# Tuning a minibinder against the helical face of RPABC2

The surface this binder covers is mostly helical. One target helix presents a low patch of alanine and glycine, bordered by tyrosines and lysines. A second helix adds another tyrosine and a glutamate, and an acidic stretch containing a phenylalanine lines one edge. The target is RPABC2, a subunit shared by DNA-directed RNA polymerases I, II and III, here from a fungus of uncertain placement (Fungi incertae sedis).

Target sequence: MESDSGISSNSSCEEYSEEEFVIVPETEPTKREADNRITSKYMTKYEKAYILGVRATQLSMNAPPMVEIGDLTDAYAIAEKELAEGKIPFILRRKLPDNTYEYWNIKEMIVPE

Starting 64-residue minibinder: MDKMSLKEFVALLKEAFGVNVPLPEGSEEEFRQMTPEEFVQKHPKLFSKINEKFLRHLLRELAQ

Modelled complex:
Amino acid sequence: MESDSGISSNSSCEEYSEEEFVIVPETEPTKREADNRITSKYMTKYEKAYILGVRATQLSMNAPPMVEIGDLTDAYAIAEKELAEGKIPFILRRKLPDNTYEYWNIKEMIVPE
Amino acid sequence: MDKMSLKEFVALLKEAFGVNVPLPEGSEEEFRQMTPEEFVQKHPKLFSKINEKFLRHLLRELAQ
């Protein structure tokens, strides 16, 4: 029969997101030097939507804009300008099917129209 | 176009806007039958905590 020192595994809440991609700060270590990235440098529409949403939310909470805003008052319009000028200081972490990650600086990616 | 699941859509909203959208029973099946924009229009109360302009912009990006 089973050992009397039973290993009682409880469901754990340390499982993180199942998201296919996550923003990380630009200051985090990356694997660029050993980079054999296989995904496209083209940002997907889902990634663009996510990045703009996160940034617009930060701007609505009084984050300082990284670009000259002139007459812009809409946080989403400001975020779009930041993305177009490559001023959003984010790294995109892409999860691959084999549970490894690729890290893409948004500045090196091509933004879809 | 390949369609994201309701769970993926709600996760995107949580990560982008910090809002948890409740998932009523049967909503996953209903979501499969329509676009994310149509689903939001049909169930506005589920998304009432999200800034309407921000949600509209996100939906526009997903529709491309």

Nothing here is measured: the structures are computed, as is the effect of every mutation. Each mutant is built on and compared with the baseline, meaning the best design so far. Mutations are always in the binder, which meets the target mainly through its helices 1 and 4.

## The contact faces of the two helices

The first mutant, p.Phe17Leu, shortens a helix 1 side chain that lies against target Gly53. Predicted affinity falls, and the binder cannot be placed reliably. Glycine leaves a hollow in a helix surface, which a ring probably covers better than leucine does.

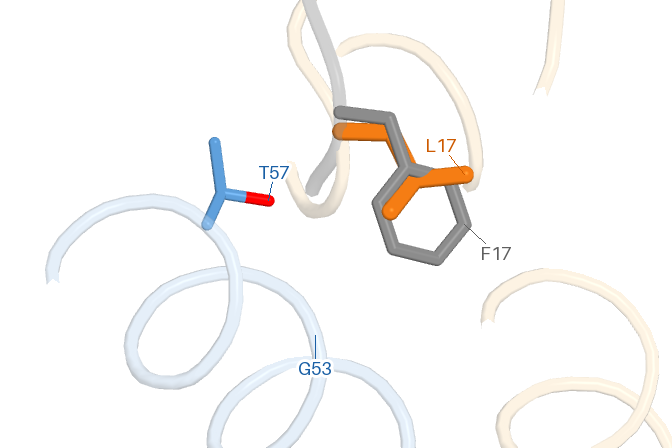
p.Phe17Leu overlaid on the baseline pose near target Gly53 and Thr57, with the old side chain gray, the new one orange and target residues blue. The close-ups each come from a single predicted structure, whose polar contacts are dashed; only those that persist from model to model count as bonds in the text.

On helix 4, p.Phe54Leu makes the same exchange at a ring touching target Ala56, Ser60, Ala75 and Tyr76. Predicted affinity holds about level, and the baseline stays. Leucine still reaches Ala56 and Tyr76, which may be the essential part of this contact.

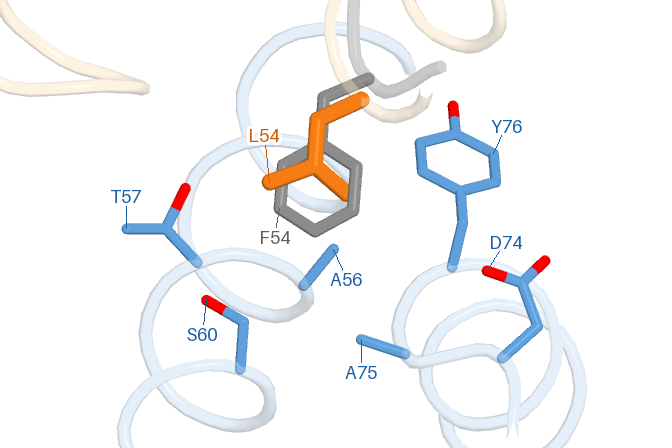
p.Phe54Leu among target Ala56, Ser60, Ala75 and Tyr76.

With p.Leu12Asp/p.Leu62Lys, two leucines become charged. Binder Leu12 rests on target Tyr50, while binder Leu62 meets target Tyr46 and makes a backbone hydrogen bond to target Lys45. The mutant underperforms in silico and has no dependable pose. Burying charge against the tyrosines is a plausible cost, though either mutation could be responsible.

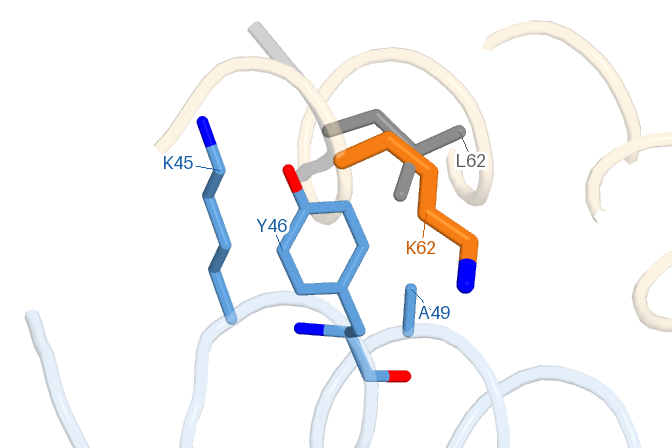
p.Leu62Lys overlaid on the baseline pose beside target Lys45, Tyr46 and Ala49.

Next, p.Ala16Glu replaces an alanine that sits against target Gly53 and hydrogen-bonds through its backbone to target Thr57. This is expected to be a weaker binder. Its placement is uncertain, but such a close approach probably leaves little room for a long, charged side chain.

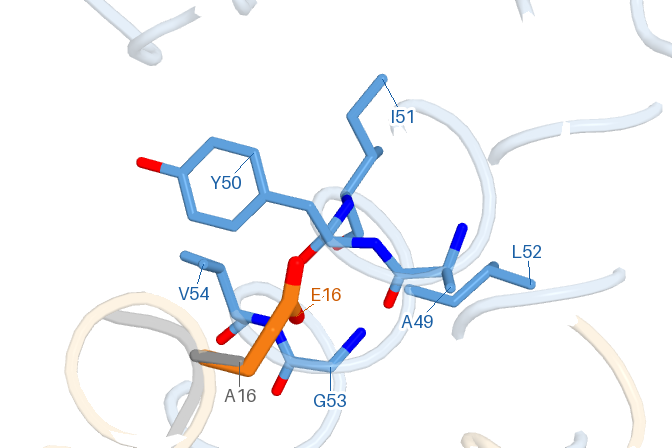
p.Ala16Glu overlaid on the baseline pose near target Tyr50, Gly53 and Val54.

## The chain ends and the central patch

At the amino terminus, p.Met1Gln changes a residue with no consistent target contact. Predicted affinity is essentially unchanged, as suits a peripheral position, and the mutation is not kept. The pose is uncertain here too, so that alone need not signal a loss.

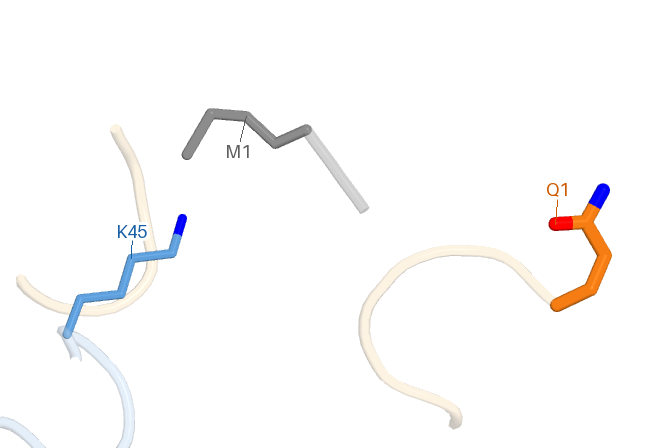
p.Met1Gln overlaid on the baseline pose near target Lys45.

Near the other end, p.Leu62His alters only the leucine beside target Lys45 and Tyr46. Predicted affinity drops, with no trustworthy pose to inspect. Histidine can offer the same backbone hydrogen bond, so poorer nonpolar packing on the tyrosine is the likelier cause.

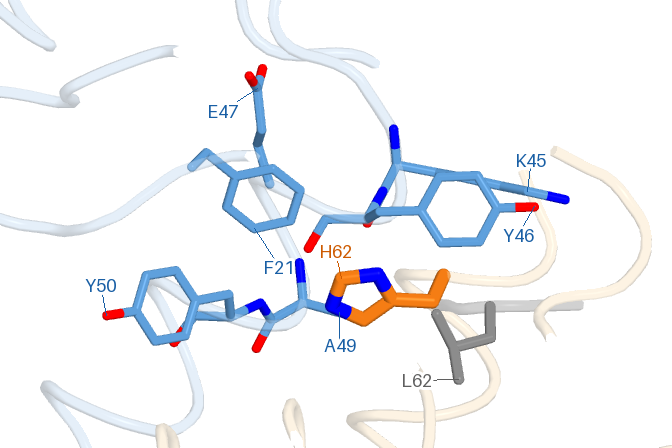
p.Leu62His overlaid on the baseline pose by target Lys45, Tyr46 and Ala49.

The mutant p.Phe17Leu/p.Glu61Gln again removes the ring over target Gly53. It also neutralizes a glutamate that lies along target Lys48, Ala49 and Leu52, forming a salt bridge with Lys48 while sitting near the like charge of target Glu80. The pair underperforms in silico, and its binding mode is unresolved. Since p.Phe17Leu is unfavorable alone, all we learn is that glutamine does not rescue it.

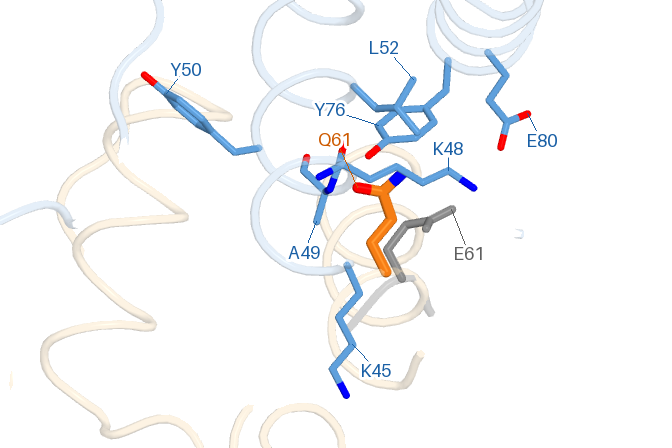
p.Glu61Gln overlaid on the baseline pose among target Lys48, Ala49, Leu52 and Glu80.

In p.Ala16Trp, the methyl group facing target Gly53 becomes an indole. A weaker binder is expected, and no clear pose emerges. With both glutamate and tryptophan unfavorable here, limited space is the simplest reading.

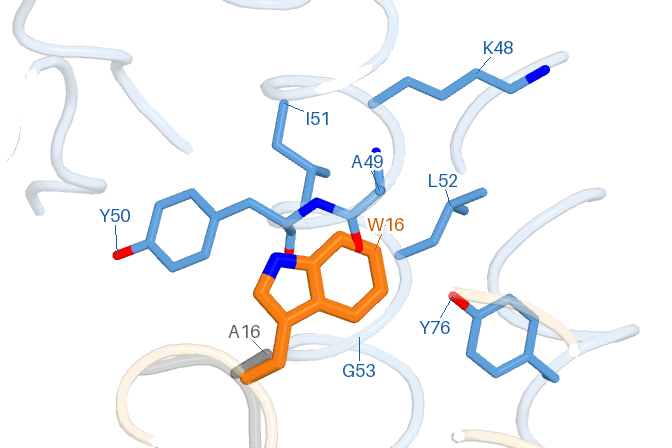
p.Ala16Trp overlaid on the baseline pose near target Ala49, Tyr50 and Gly53.

Both ends change in p.Asp2Trp/p.Ala63Leu. Binder Asp2 makes a backbone hydrogen bond to target Tyr46, whereas binder Ala63 has no regular partner. Predicted affinity falls. The complex is poorly defined, and the contacts do not explain the loss.

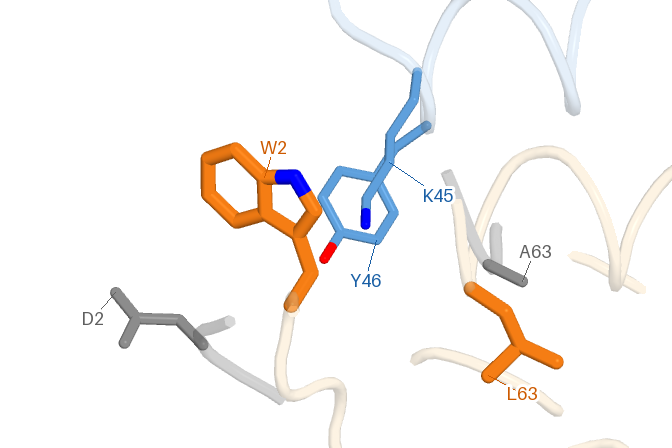
p.Asp2Trp/p.Ala63Leu overlaid on the baseline pose with target Lys45 and Tyr46.

## Helix 1 and the edges of the site

The mutation p.Ala11Arg lengthens a helix 1 residue that only grazes target Glu19. Predicted affinity rises sharply, and this mutant becomes the baseline. The arginine now lies against Glu19, and its reach and positive charge presumably suit this acidic stretch.

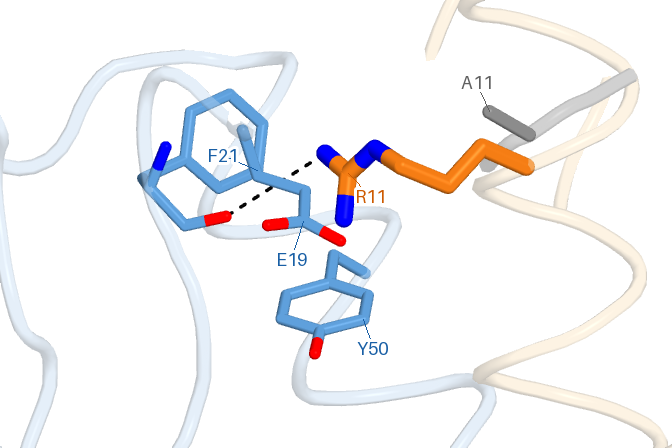
p.Ala11Arg beside target Glu19, Phe21 and Tyr50.

On that background, p.Asp2Trp/p.Ala16Gln changes the aspartate whose backbone bonds to target Tyr46 and the alanine that now contacts target Gly53, Val54 and Thr57. It underperforms badly in silico and yields no reliable pose. Crowding at position 16 would fit the earlier mutants, but the tryptophan, never tested alone, may contribute.

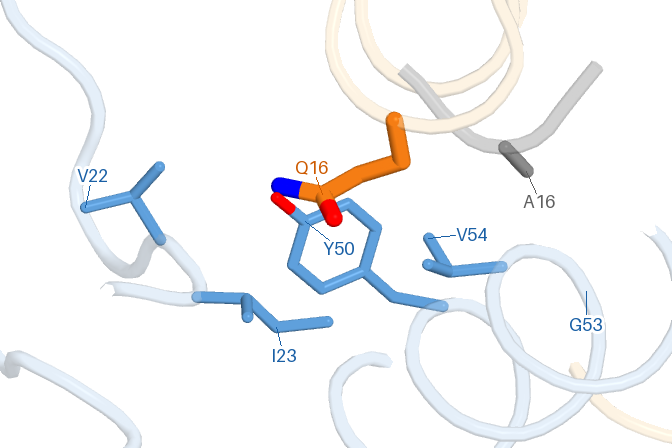
p.Ala16Gln overlaid on the baseline pose near target Tyr50, Gly53 and Val54.

Across the site, p.Phe54His puts a polar ring where phenylalanine touches target Ala56, Ser60, Ala75 and Tyr76. This is expected to be a much weaker binder, and its contacts cannot be assigned. Leucine is tolerated here, albeit on the earlier baseline, so nonpolar character seems to matter more than having a ring.

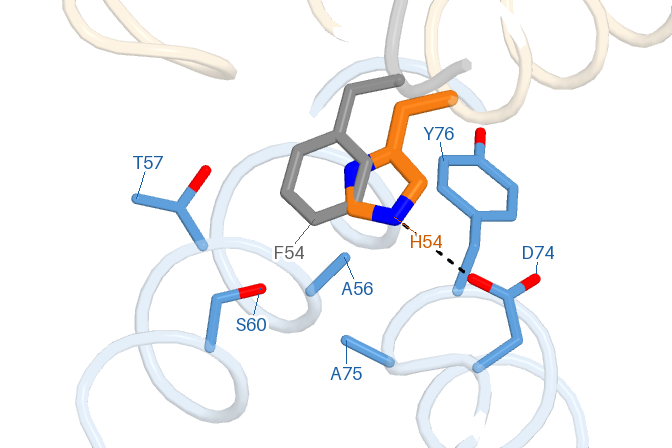
p.Phe54His among target Ala56, Ser60, Ala75 and Tyr76.

Back on helix 1, p.Glu15Met replaces a glutamate resting on target Tyr50. The mutant outperforms the baseline by a wide margin in silico and is carried forward. Methionine touches target Glu19 and Phe21 as well as Tyr50, and an uncharged, flexible chain probably suits this aromatic, acid-rimmed patch better than a carboxylate.

Other contacts shift too. Binder Ala16 gains target Tyr50 but loses its hydrogen bond to target Thr57, which binder Phe54 now touches. Binder Glu8 is no longer close to the like charge of target Glu20, and binder Leu62 loses contact with target Ala49.

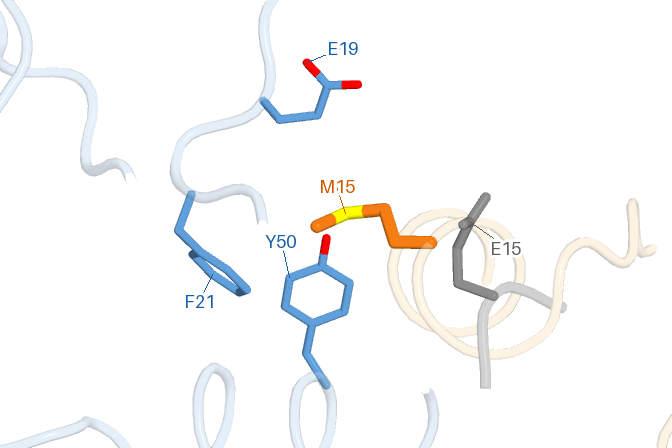
p.Glu15Met against target Glu19, Phe21 and Tyr50.

## Helix 4 over target Ala49

In p.Leu58Phe/p.Glu61Ile, a leucine on target Ala49 becomes aromatic, and the glutamate paired with target Lys48, near target Glu80, becomes nonpolar. Predicted affinity rises, and both mutations join the baseline. Binder Phe58 stays on Ala49, while binder Ile61 keeps the packing against target Lys48, Ala49 and Leu52 without the salt bridge. Binder Arg60 forms a new salt bridge with target Glu80, and binder Leu12 gains target Phe21 and Tyr46. Less repulsion and fuller packing may both help, but the two mutations cannot be credited separately.

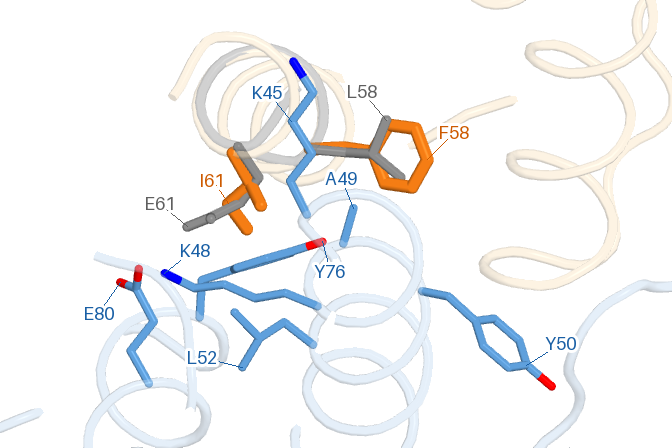
p.Leu58Phe/p.Glu61Ile near target Lys48, Ala49, Leu52 and Glu80.

The pair p.Phe17Tyr/p.Phe58Gly adds a hydroxyl to the ring over target Gly53 and removes the ring over target Ala49. Predicted affinity falls steeply, leaving no credible pose. Glycine could open a cavity and loosen helix 4, and the hydroxyl may be hard to bury; neither effect is isolated.

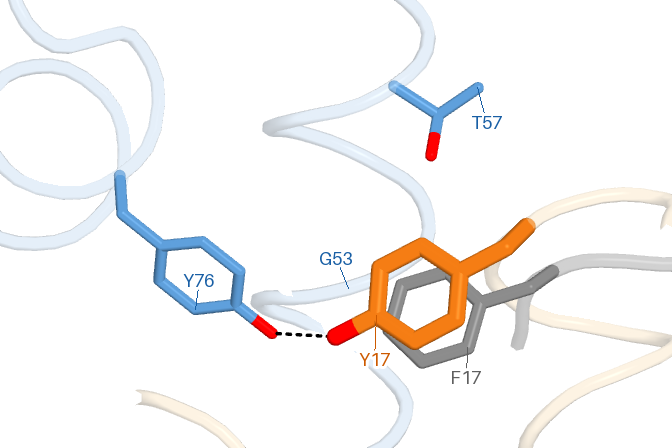
p.Phe17Tyr near target Gly53, Thr57 and Tyr76.

With p.Met15Val/p.Ile61Gln, the methionine spanning target Glu19, Phe21 and Tyr50 is shortened, and the isoleucine on target Lys48, Ala49 and Leu52 turns polar. A far weaker binder is expected. The pose is unresolved, but lost nonpolar contact at either position would be a reasonable cause.

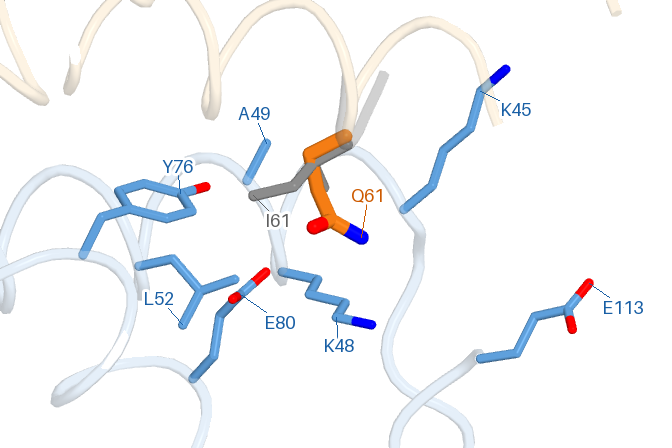
p.Ile61Gln among target Lys48, Ala49, Leu52 and Glu80.

The single mutation p.Phe58Ile swaps the ring on target Ala49 for a smaller, branched side chain. It underperforms heavily in silico. Isoleucine still touches Ala49, and binder Arg11 gains packing on target Glu19. However, binder Leu12 loses target Phe21 and Tyr46, and binder Ala16 loses target Tyr50. The shape of residue 58 therefore seems to influence how helix 1 is seated.

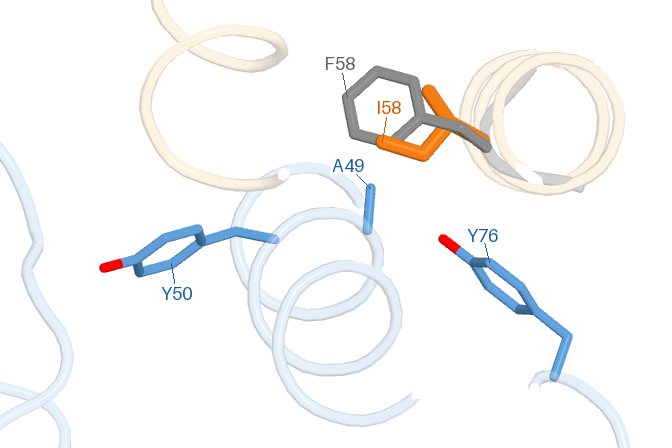
p.Phe58Ile beside target Ala49, Tyr50 and Tyr76.

The mutation p.Phe58Trp enlarges that same ring over target Ala49. Predicted affinity drops a long way. Tryptophan keeps the contact and hydrogen-bonds to the Ala49 backbone. Binder Arg11 and Ile61 gain packing on target Glu19 and Lys45, respectively, and a hydrogen bond joins the backbones of binder Ala16 and target Val54. Yet binder Phe54 leaves target Thr57, and binder Arg60 loses its salt bridge to target Glu80. The larger ring probably shifts helix 4 at a cost the new contacts do not repay.

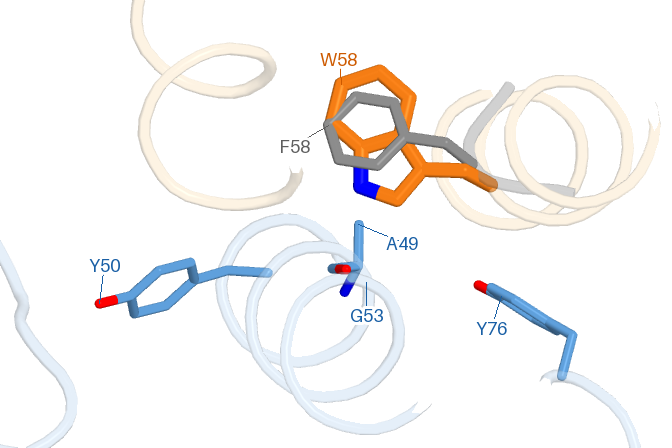
p.Phe58Trp beside target Ala49, Tyr50, Gly53 and Tyr76.

## The interface as a whole

The best design of the series is p.Ala11Arg/p.Glu15Met/p.Leu58Phe/p.Glu61Ile. It is expected to be a much stronger binder than the start, and its interface is modelled with confidence.

Final sequence: MDKMSLKEFVRLLKMAFGVNVPLPEGSEEEFRQMTPEEFVQKHPKLFSKINEKFLRHFLRILAQ

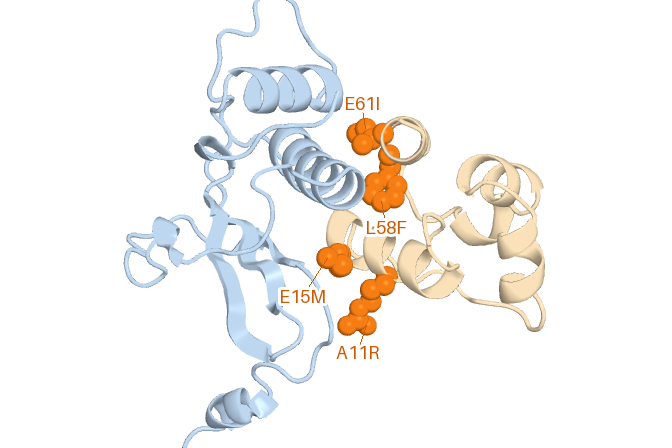
The final complex, with the target pale blue, the binder pale orange and side chains that differ from the start shown as orange spheres.

The predictions favor a closely fitted nonpolar center with positive charge at its edges. On binder helix 1, that means Leu12 and a long, uncharged Met15 against the target's aromatic cluster of Phe21, Tyr46 and Tyr50, a small Ala16, and Phe17 over target Gly53. On helix 4, they favor a hydrophobic residue at 54 by target Ala56 and Tyr76, phenylalanine at 58 over target Ala49 together with isoleucine at 61, and leucine at 62 against target Tyr46. At the rim, binder Arg11 and Arg60 pair with target Glu19 and Glu80.

The predictions disfavor enlarging residue 16, shrinking residue 17, and putting polar or charged groups on the nonpolar contacts. At position 58 they disfavor both the smaller isoleucine and the larger tryptophan, which suggests that fit matters more there than added contacts.